Interviewer: Our target is an LVIVD repeat-containing protein from Flavobacteriaceae: MKKIKLLFFSLTLVGTLSLQSCFYNYYDDDDVPSQPHYSQYQAVIMSRAQLESSIKMTAPKNMIKAGKIYVKDTYIFITDENKGFHIYDNSNPNAPQLTGFLEVPGATDMAIKNNTIYINQAVDLVAVSINNSQVTVHKRIKNTFPQKISPDGWVHYAGENEIIVDWKS

The starting design is a 64-residue minibinder: MSFKEFAKKIAKELKEAFGDEDAKAYYTETDDDEEVIRGVVIVFRDDDDGSYSALEYPLTKKRR

Predicted complex (target, then binder):
Amino acid sequence: MKKIKLLFFSLTLVGTLSLQSCFYNYYDDDDVPSQPHYSQYQAVIMSRAQLESSIKMTAPKNMIKAGKIYVKDTYIFITDENKGFHIYDNSNPNAPQLTGFLEVPGATDMAIKNNTIYINQAVDLVAVSINNSQVTVHKRIKNTFPQKISPDGWVHYAGENEIIVDWKS
Amino acid sequence: MSFKEFAKKIAKELKEAFGDEDAKAYYTETDDDEEVIRGVVIVFRDDDDGSYSALEYPLTKKRR
């Protein structure tokens, strides 16, 4: 059972993560972890340029890791974790039609306001719209979010031009 | 940086970038027997029908 609590910031991430390598694995020769972190999960990295040119519409794809479902008007979006969003035409709710896939490497969630889709693409917050199967990126707020932490809680030190978009086992 | 400061930063950036004064950012915590998940949620309000939409970003996950 999950309980949702709202906590103000003094008890939160900043204090806890400053104990050790908050968003870094700090290494020297004597501090190599006994567990092979990289053997459980490996960071998938894009350069800043790759990330910013990565958003596109494609033909339908197979779903790999389904997530949240979003309904807007006659459209359904289904998250595929760190890959993007499957798009269904739901004008007939008894027979939704898979029409495409919005590729957004590193995305895990979206919010829709009016005709604008807001997406957490890795470290960025992006605003897009879709018209006639064409995606337009209206705005990108860079470095809104910290780098993704691995599913088992490890932090990878990433250089300025190394953006973690996924973690693979 | 505290989560309150981080949420204010996000709200300021949304206003400056998109002119969206109704969007808000909140700290969240999901706490159950197995894990504590801390994160941020950004809440948008649709101008046409007044509905809300939320975007979550998990920041940390700690197992119990």
């Amino acid at each position: 059972m999950k309980k949702i609590k709202l906590l103000f910031f003094s008890l939160t991430l900043v204090g806890t993560l400053s104990l050790q390598s908050c968003f870094y694995n700090y290494y020297d020769d004597d501090d190599v972890p006994s567990q092979p972190h990289y053997s459980q999960y490996q960071a998938v990295i894009m350069s800043r340029a790759q990330l910013e040119s990565s958003i596109k519409m494609t033909a339908p794809k197979n779903m790999i890791k389904a997530g949240k479902i979003y309904v807007k008007d006659t459209y359904i979006f289904i998250t595929d974790e760190n890959k993007g969003f499957h798009i269904y035409d739901n004008s007939n709710p008894n027979a939704p039609q898979l029409t495409g896939f919005l590729e957004v490497p590193g995305a895990t969630d979206m919010a829709i306001k009016n005709n604008t889709i807001y997406i957490n693409q890795a470290v960025d917050l992006v605003a897009v719209s879709i018209n006639n199967s064409q995606v337009t990126v209206h705005k990108r707020i860079k470095n809104t979010f910290p780098q993704k932490i691995s599913p088992d809680g490890w932090v990878h030190y990433a250089g300025e031009n190394e953006i973690i978009v996924d973690w693979k086992s | 940086m505290s989560f309150k400061e981080f949420a204010k930063k996000i709200a300021k950036e949304l206003k400056e970038a998109f002119g969206d004064e109704d969007a808000k950012a909140y700290y969240t915590e999901t706490d159950d027997d197995e894990e504590v998940i801390r994160g941020v949620v950004i809440v948008f309000r649709d101008d046409d029908d007044g509905s809300y939409s939320a975007l979550e970003y998990p920041l940390t996950k700690k197992r119990r």

How does it sit?

Designer: Its first helix lays F6, I10, L14 and F18 against a largely hydrophobic target surface that includes Y118, L125, I141 and F145. Its third strand runs beside target residues D109 to I112, while binder aspartates meet target K72, K113 and N114. All structures and binding outcomes here are computed predictions, not measurements. Each step makes replacements in the template, the best design so far.

Interviewer: Binder I10, in the helix, touches target T144. Does I10V leave affinity intact?

Designer: Yes, predicted affinity is about the same. Valine still reaches target T144 in a shifted pose, so the extra carbon seems dispensable. The template stays.

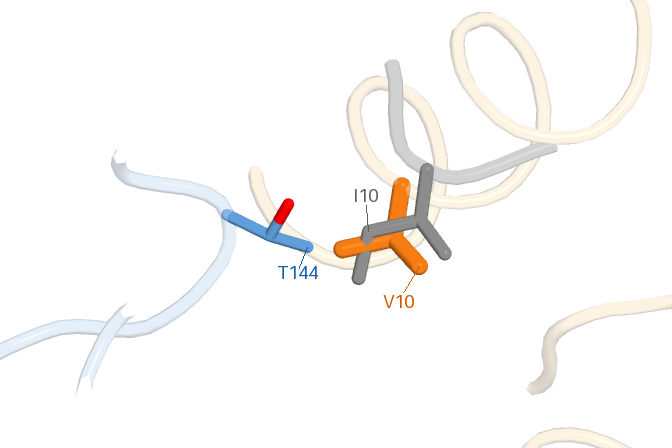
I10V beside target T144, with the old side chain gray, the new one orange and target residues blue. Each close-up shows one of several predicted models, with close polar atoms joined by dashes; the discussion ignores those that don't recur across predictions.

Interviewer: Binder I42, in the second strand, rests against target F145. Is I42G tolerated without loss of affinity?

Designer: No, predicted affinity falls, and I42 stays. No reliable pose emerges. Glycine probably removes hydrophobic contact and makes the strand floppier.

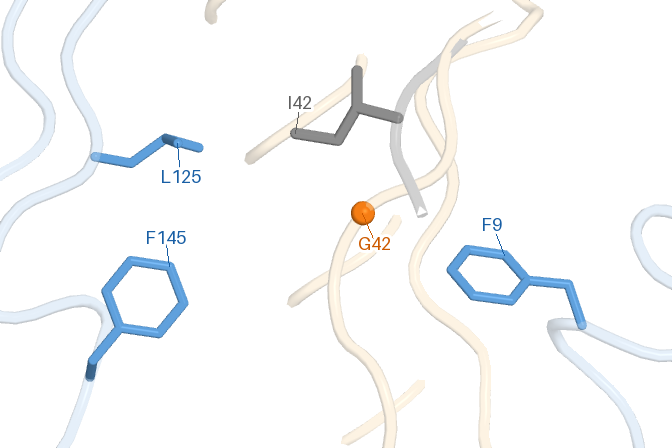
I42G with target F9, L125 and F145.

Interviewer: Binder F18 contacts target Y118, A127, K139 and I141, loop residue D20 pairs with target K113, and binder F44 covers target A111, K113 and Y118. Would F18S, D20E and F44S together loosen its grip?

Designer: Yes, the modelled grip loosens greatly, and none is kept. The binder cannot be placed with confidence. Trading two aromatic rings for small polar groups is the likely cause, though no replacement is isolated.

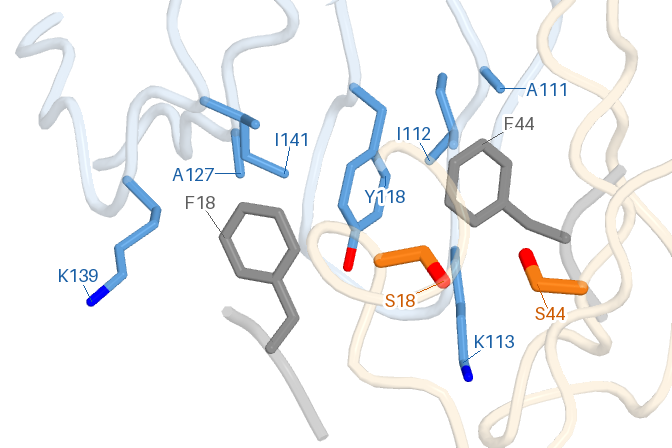
F18S and F44S near target A111, K113, Y118 and I141.

Interviewer: Binder D47, in a loop, hydrogen-bonds to target N114 through both backbone and side chain. Does D47G leave affinity intact?

Designer: No, predicted affinity drops, so D47 remains. The pose is uncertain, but glycine has no side chain to bond with and may leave the loop too flexible.

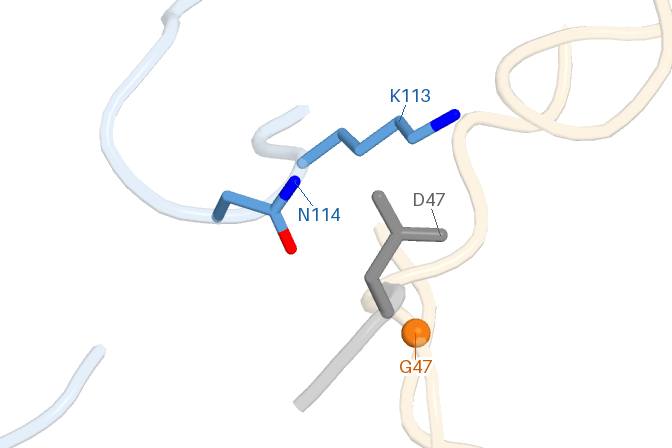
D47G beside target K113 and N114.

Interviewer: Binder D20 forms that salt bridge with target K113. Is D20I tolerated?

Designer: Yes, and predicted affinity even improves greatly, making this the template. The pose shifts, isoleucine lies against target K113 and Y118, and binder D22 takes over the salt bridge. The binder probably gains by covering the lysine's hydrocarbon stem and the tyrosine ring while keeping a charge pair.

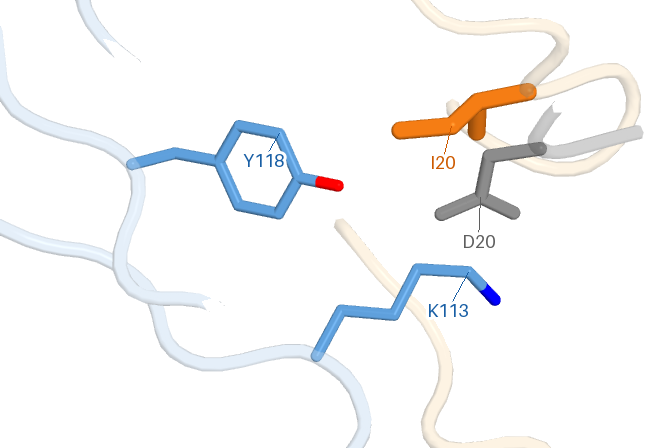
D20I beside target K113 and Y118.

Interviewer: Binder E13, in the helix, touches target I141. In the third strand, S53 contacts target A111 and I112, hydrogen-bonding to the latter's backbone. Would a variant with E13Q and S53V lose grip?

Designer: Yes, its predicted grip is far weaker, and the template stands. Glutamine adds a hydrogen bond to target T144, but valine keeps only target A111. Losing serine's hydroxyl plausibly outweighs the gains, though the replacements come together.

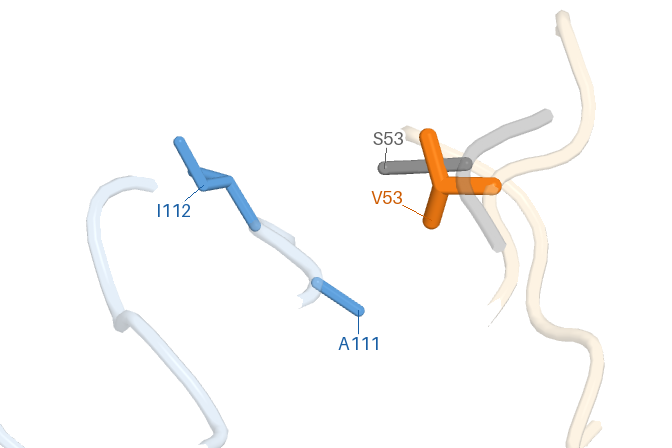
S53V beside target A111 and I112.

Interviewer: In the third strand, binder A54 bonds through its backbone to target Y70, and binder T60 grazes target Y24 and I149. Do A54T and T60S, together with E13Q, leave affinity intact?

Designer: Predicted affinity actually increases, and all three enter the template. Q13 keeps target I141, T54 only brushes target K68 and D109 to A111, and S60 grazes target I149. These contacts don't explain the gain, but they come with E13Q again, making S53V the likelier culprit in the previous step.

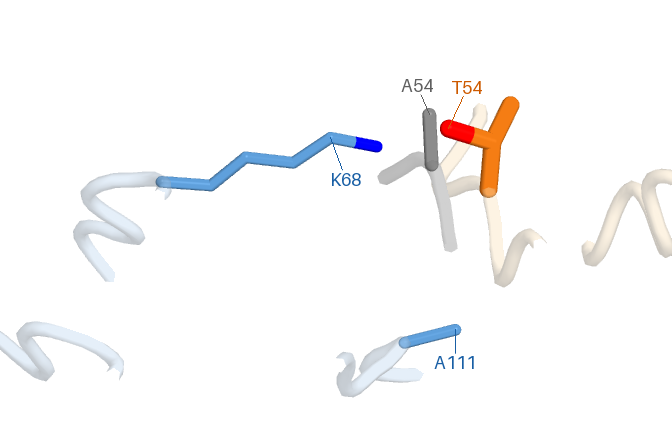
A54T near target K68 and A111.

Interviewer: Binder A17, in the helix, sits against target I141. Is A17Q tolerated?

Designer: Yes, with predicted affinity essentially unchanged, so the template stays. Glutamine keeps that contact and bonds to target K139 through its backbone, suggesting the longer side chain adds little.

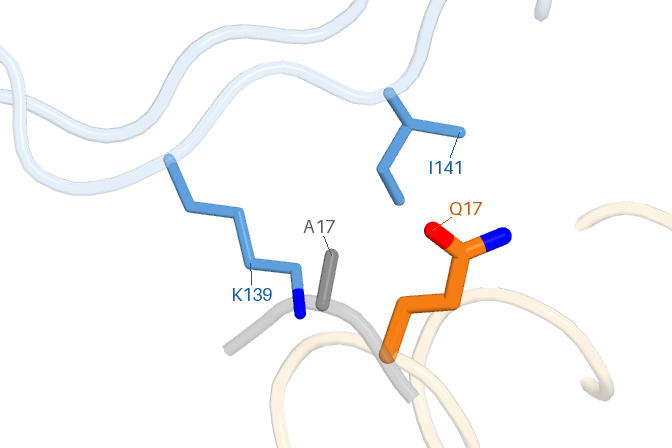
A17Q beside target K139 and I141.

Interviewer: Binder P58, in the third strand, has no consistent target partner. Would P58I cost any grip?

Designer: No, the modelled grip stays about the same, and P58 remains. Isoleucine only skims target I149, probably burying too little surface to matter.

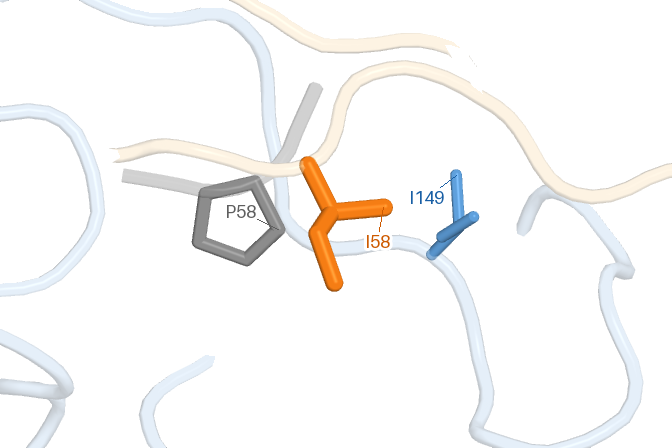
P58I near target I149.

Interviewer: Binder F6 now touches target F145 and P146, while F44, in the second strand, covers target A111, K113 and Y118. Do F6L and F44M leave affinity intact?

Designer: Computed affinity actually rises, and both join the template. Leucine keeps target P146, and methionine keeps all three partners. In the shifted pose, binder I10, I42 and T54 gain target F145, L125 and K68 respectively, while some third-strand contacts disappear. Slimmer side chains may let the binder settle better, but neither earns separate credit.

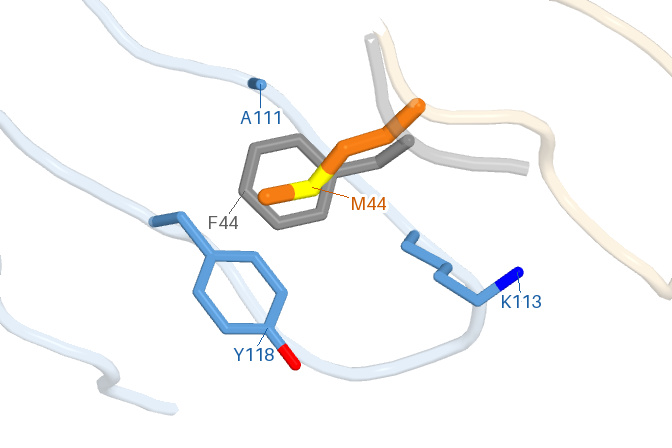
F44M against target A111, K113 and Y118.

Interviewer: Binder I10 now reaches target T144 and F145. Is I10V tolerated here?

Designer: Yes, predicted affinity hardly moves, and the template is retained. Valine loses target F145 and binder T54 loses its bond to target K68, but binder K9 bonds to the backbone of target N143, perhaps compensating.

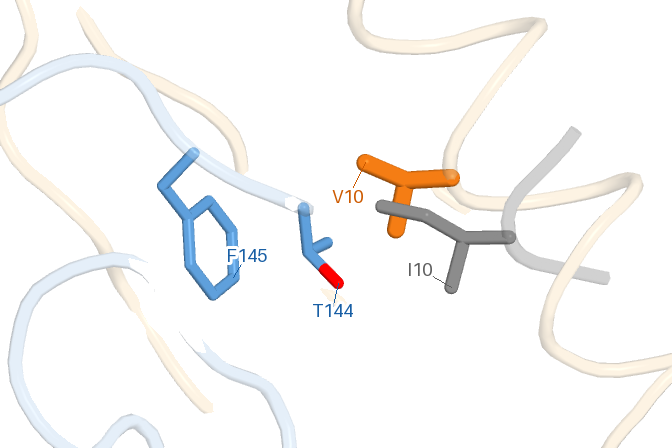
I10V near target T144 and F145.

Interviewer: Binder M44 covers target A111, K113 and Y118, binder D47 engages target K113 and N114, and binder L59 rests on target P146. Would M44K, D47L and L59I loosen the grip?

Designer: Yes, the predicted grip loosens sharply, and none is carried forward. There is no dependable pose. Lysine may be repelled by target K113, and leucine cannot make aspartate's polar side-chain bonds, but the blame cannot be divided.

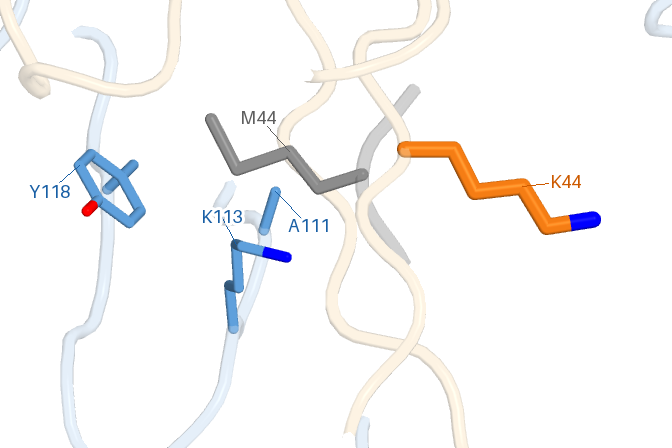
M44K near target A111, K113 and Y118.

Interviewer: Binder I20 touches target K113 and Y118. In its third strand, L55 nestles among target D109, M110, I119 and N120, while binder K62 lacks a steady partner. Do I20V, L55F and K62Y leave affinity intact?

Designer: No, predicted affinity drops steeply, so the template stands. Valine keeps both partners, tyrosine grazes target Y24, and phenylalanine adds target A111, L125 and F145. However, binder L6 loses target P146 and binder I42 loses target L125. The bulky ring may wedge the binder out of position, although it isn't tested alone.

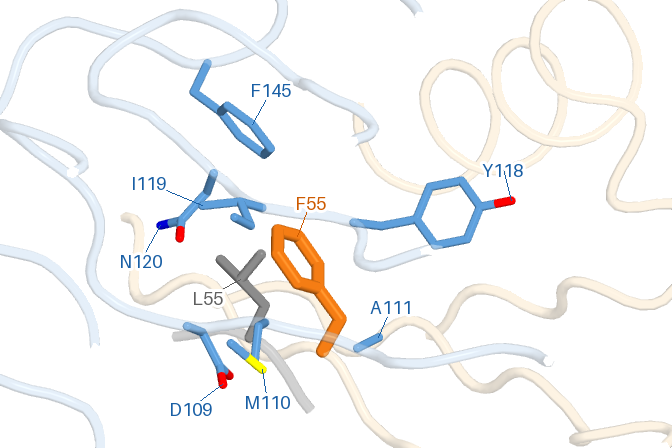
L55F among target D109, M110, A111, I119, N120 and F145.

Interviewer: Binder A17 now has a backbone bond to target K139 as well as touching target I141. Is A17Q tolerated on this template?

Designer: Yes, with expected affinity about level, and A17 stays. This time glutamine loses the backbone bond, suggesting that bond matters little either way.

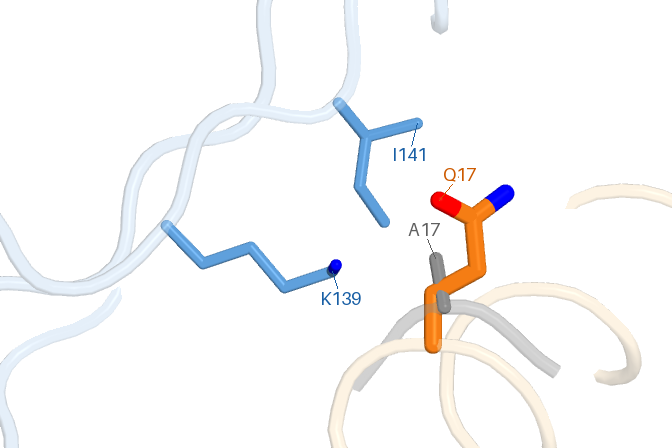
A17Q with target K139 and I141.

Interviewer: Binder T54 hydrogen-bonds to target K68 and, through its backbone, to target Y70. Would T54M lose grip?

Designer: No, the predicted grip is much the same, and T54 remains. The backbone bond survives, and binder E56 forms a salt bridge with target K68, possibly making up for the lost hydroxyl.

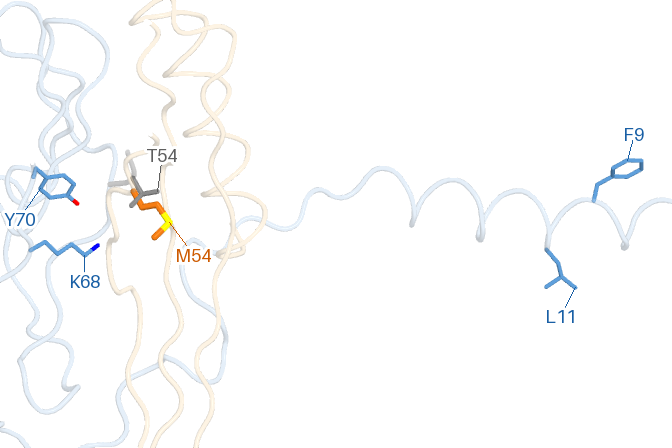
T54M near target K68 and Y70.

Interviewer: Binder L6 touches target P146. In the third strand, K61 bonds to the backbone of target P151 and lies against target G153. Do L6M and K61Y leave affinity intact?

Designer: No, predicted affinity falls a long way, and neither is kept. Methionine retains target P146, but tyrosine only brushes target S150, P151 and G153. Losing lysine's hydrogen bond is a plausible cause, though L6M may contribute.

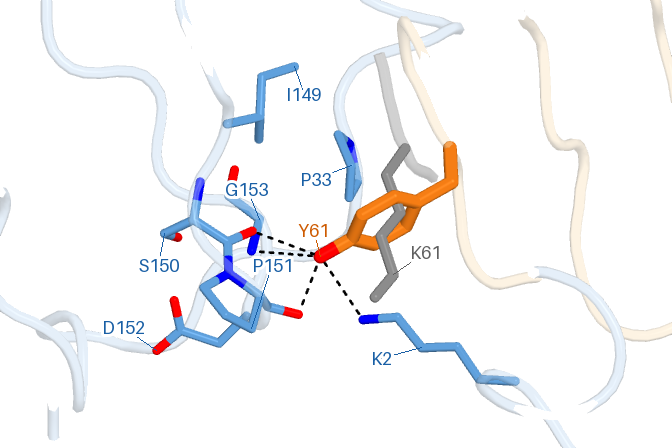
K61Y near target S150, P151 and G153.

Interviewer: Which design is best overall?

Designer: The template carrying F6L, E13Q, D20I, F44M, A54T and T60S, predicted to bind far better than the start: MSFKELAKKIAKQLKEAFGIEDAKAYYTETDDDEEVIRGVVIVMRDDDDGSYSTLEYPLSKKRR

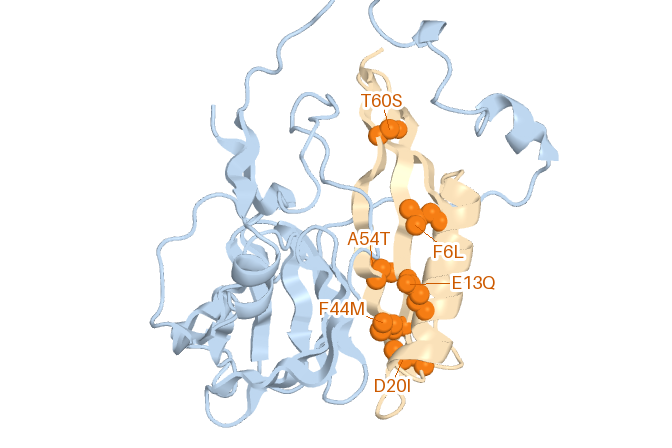
The final complex, with the target pale blue, the binder pale orange and side chains that differ from the start as orange spheres.

Interviewer: What does this target want from a binder?

Designer: The predictions favor hydrophobic cover around target K113 and Y118, supplied by binder F18, I20 and M44, with I20 the only gain traced to a single replacement. Binder L6, I42, L55 and Y57 extend that cover. Polar anchors accompany it: binder D22 and D47 pair with target K113, D47 also bonds to target N114, and binder S53 and K61 reach the target backbone. Binder positions 10, 17, 54 and 58 accept the alternatives tried.

The predictions disfavor glycine at binder positions 42 and 47. Less certainly, since these come in combinations, they argue against serine or lysine in the hydrophobic patch, valine at 53, and aromatic rings at 55 or 61.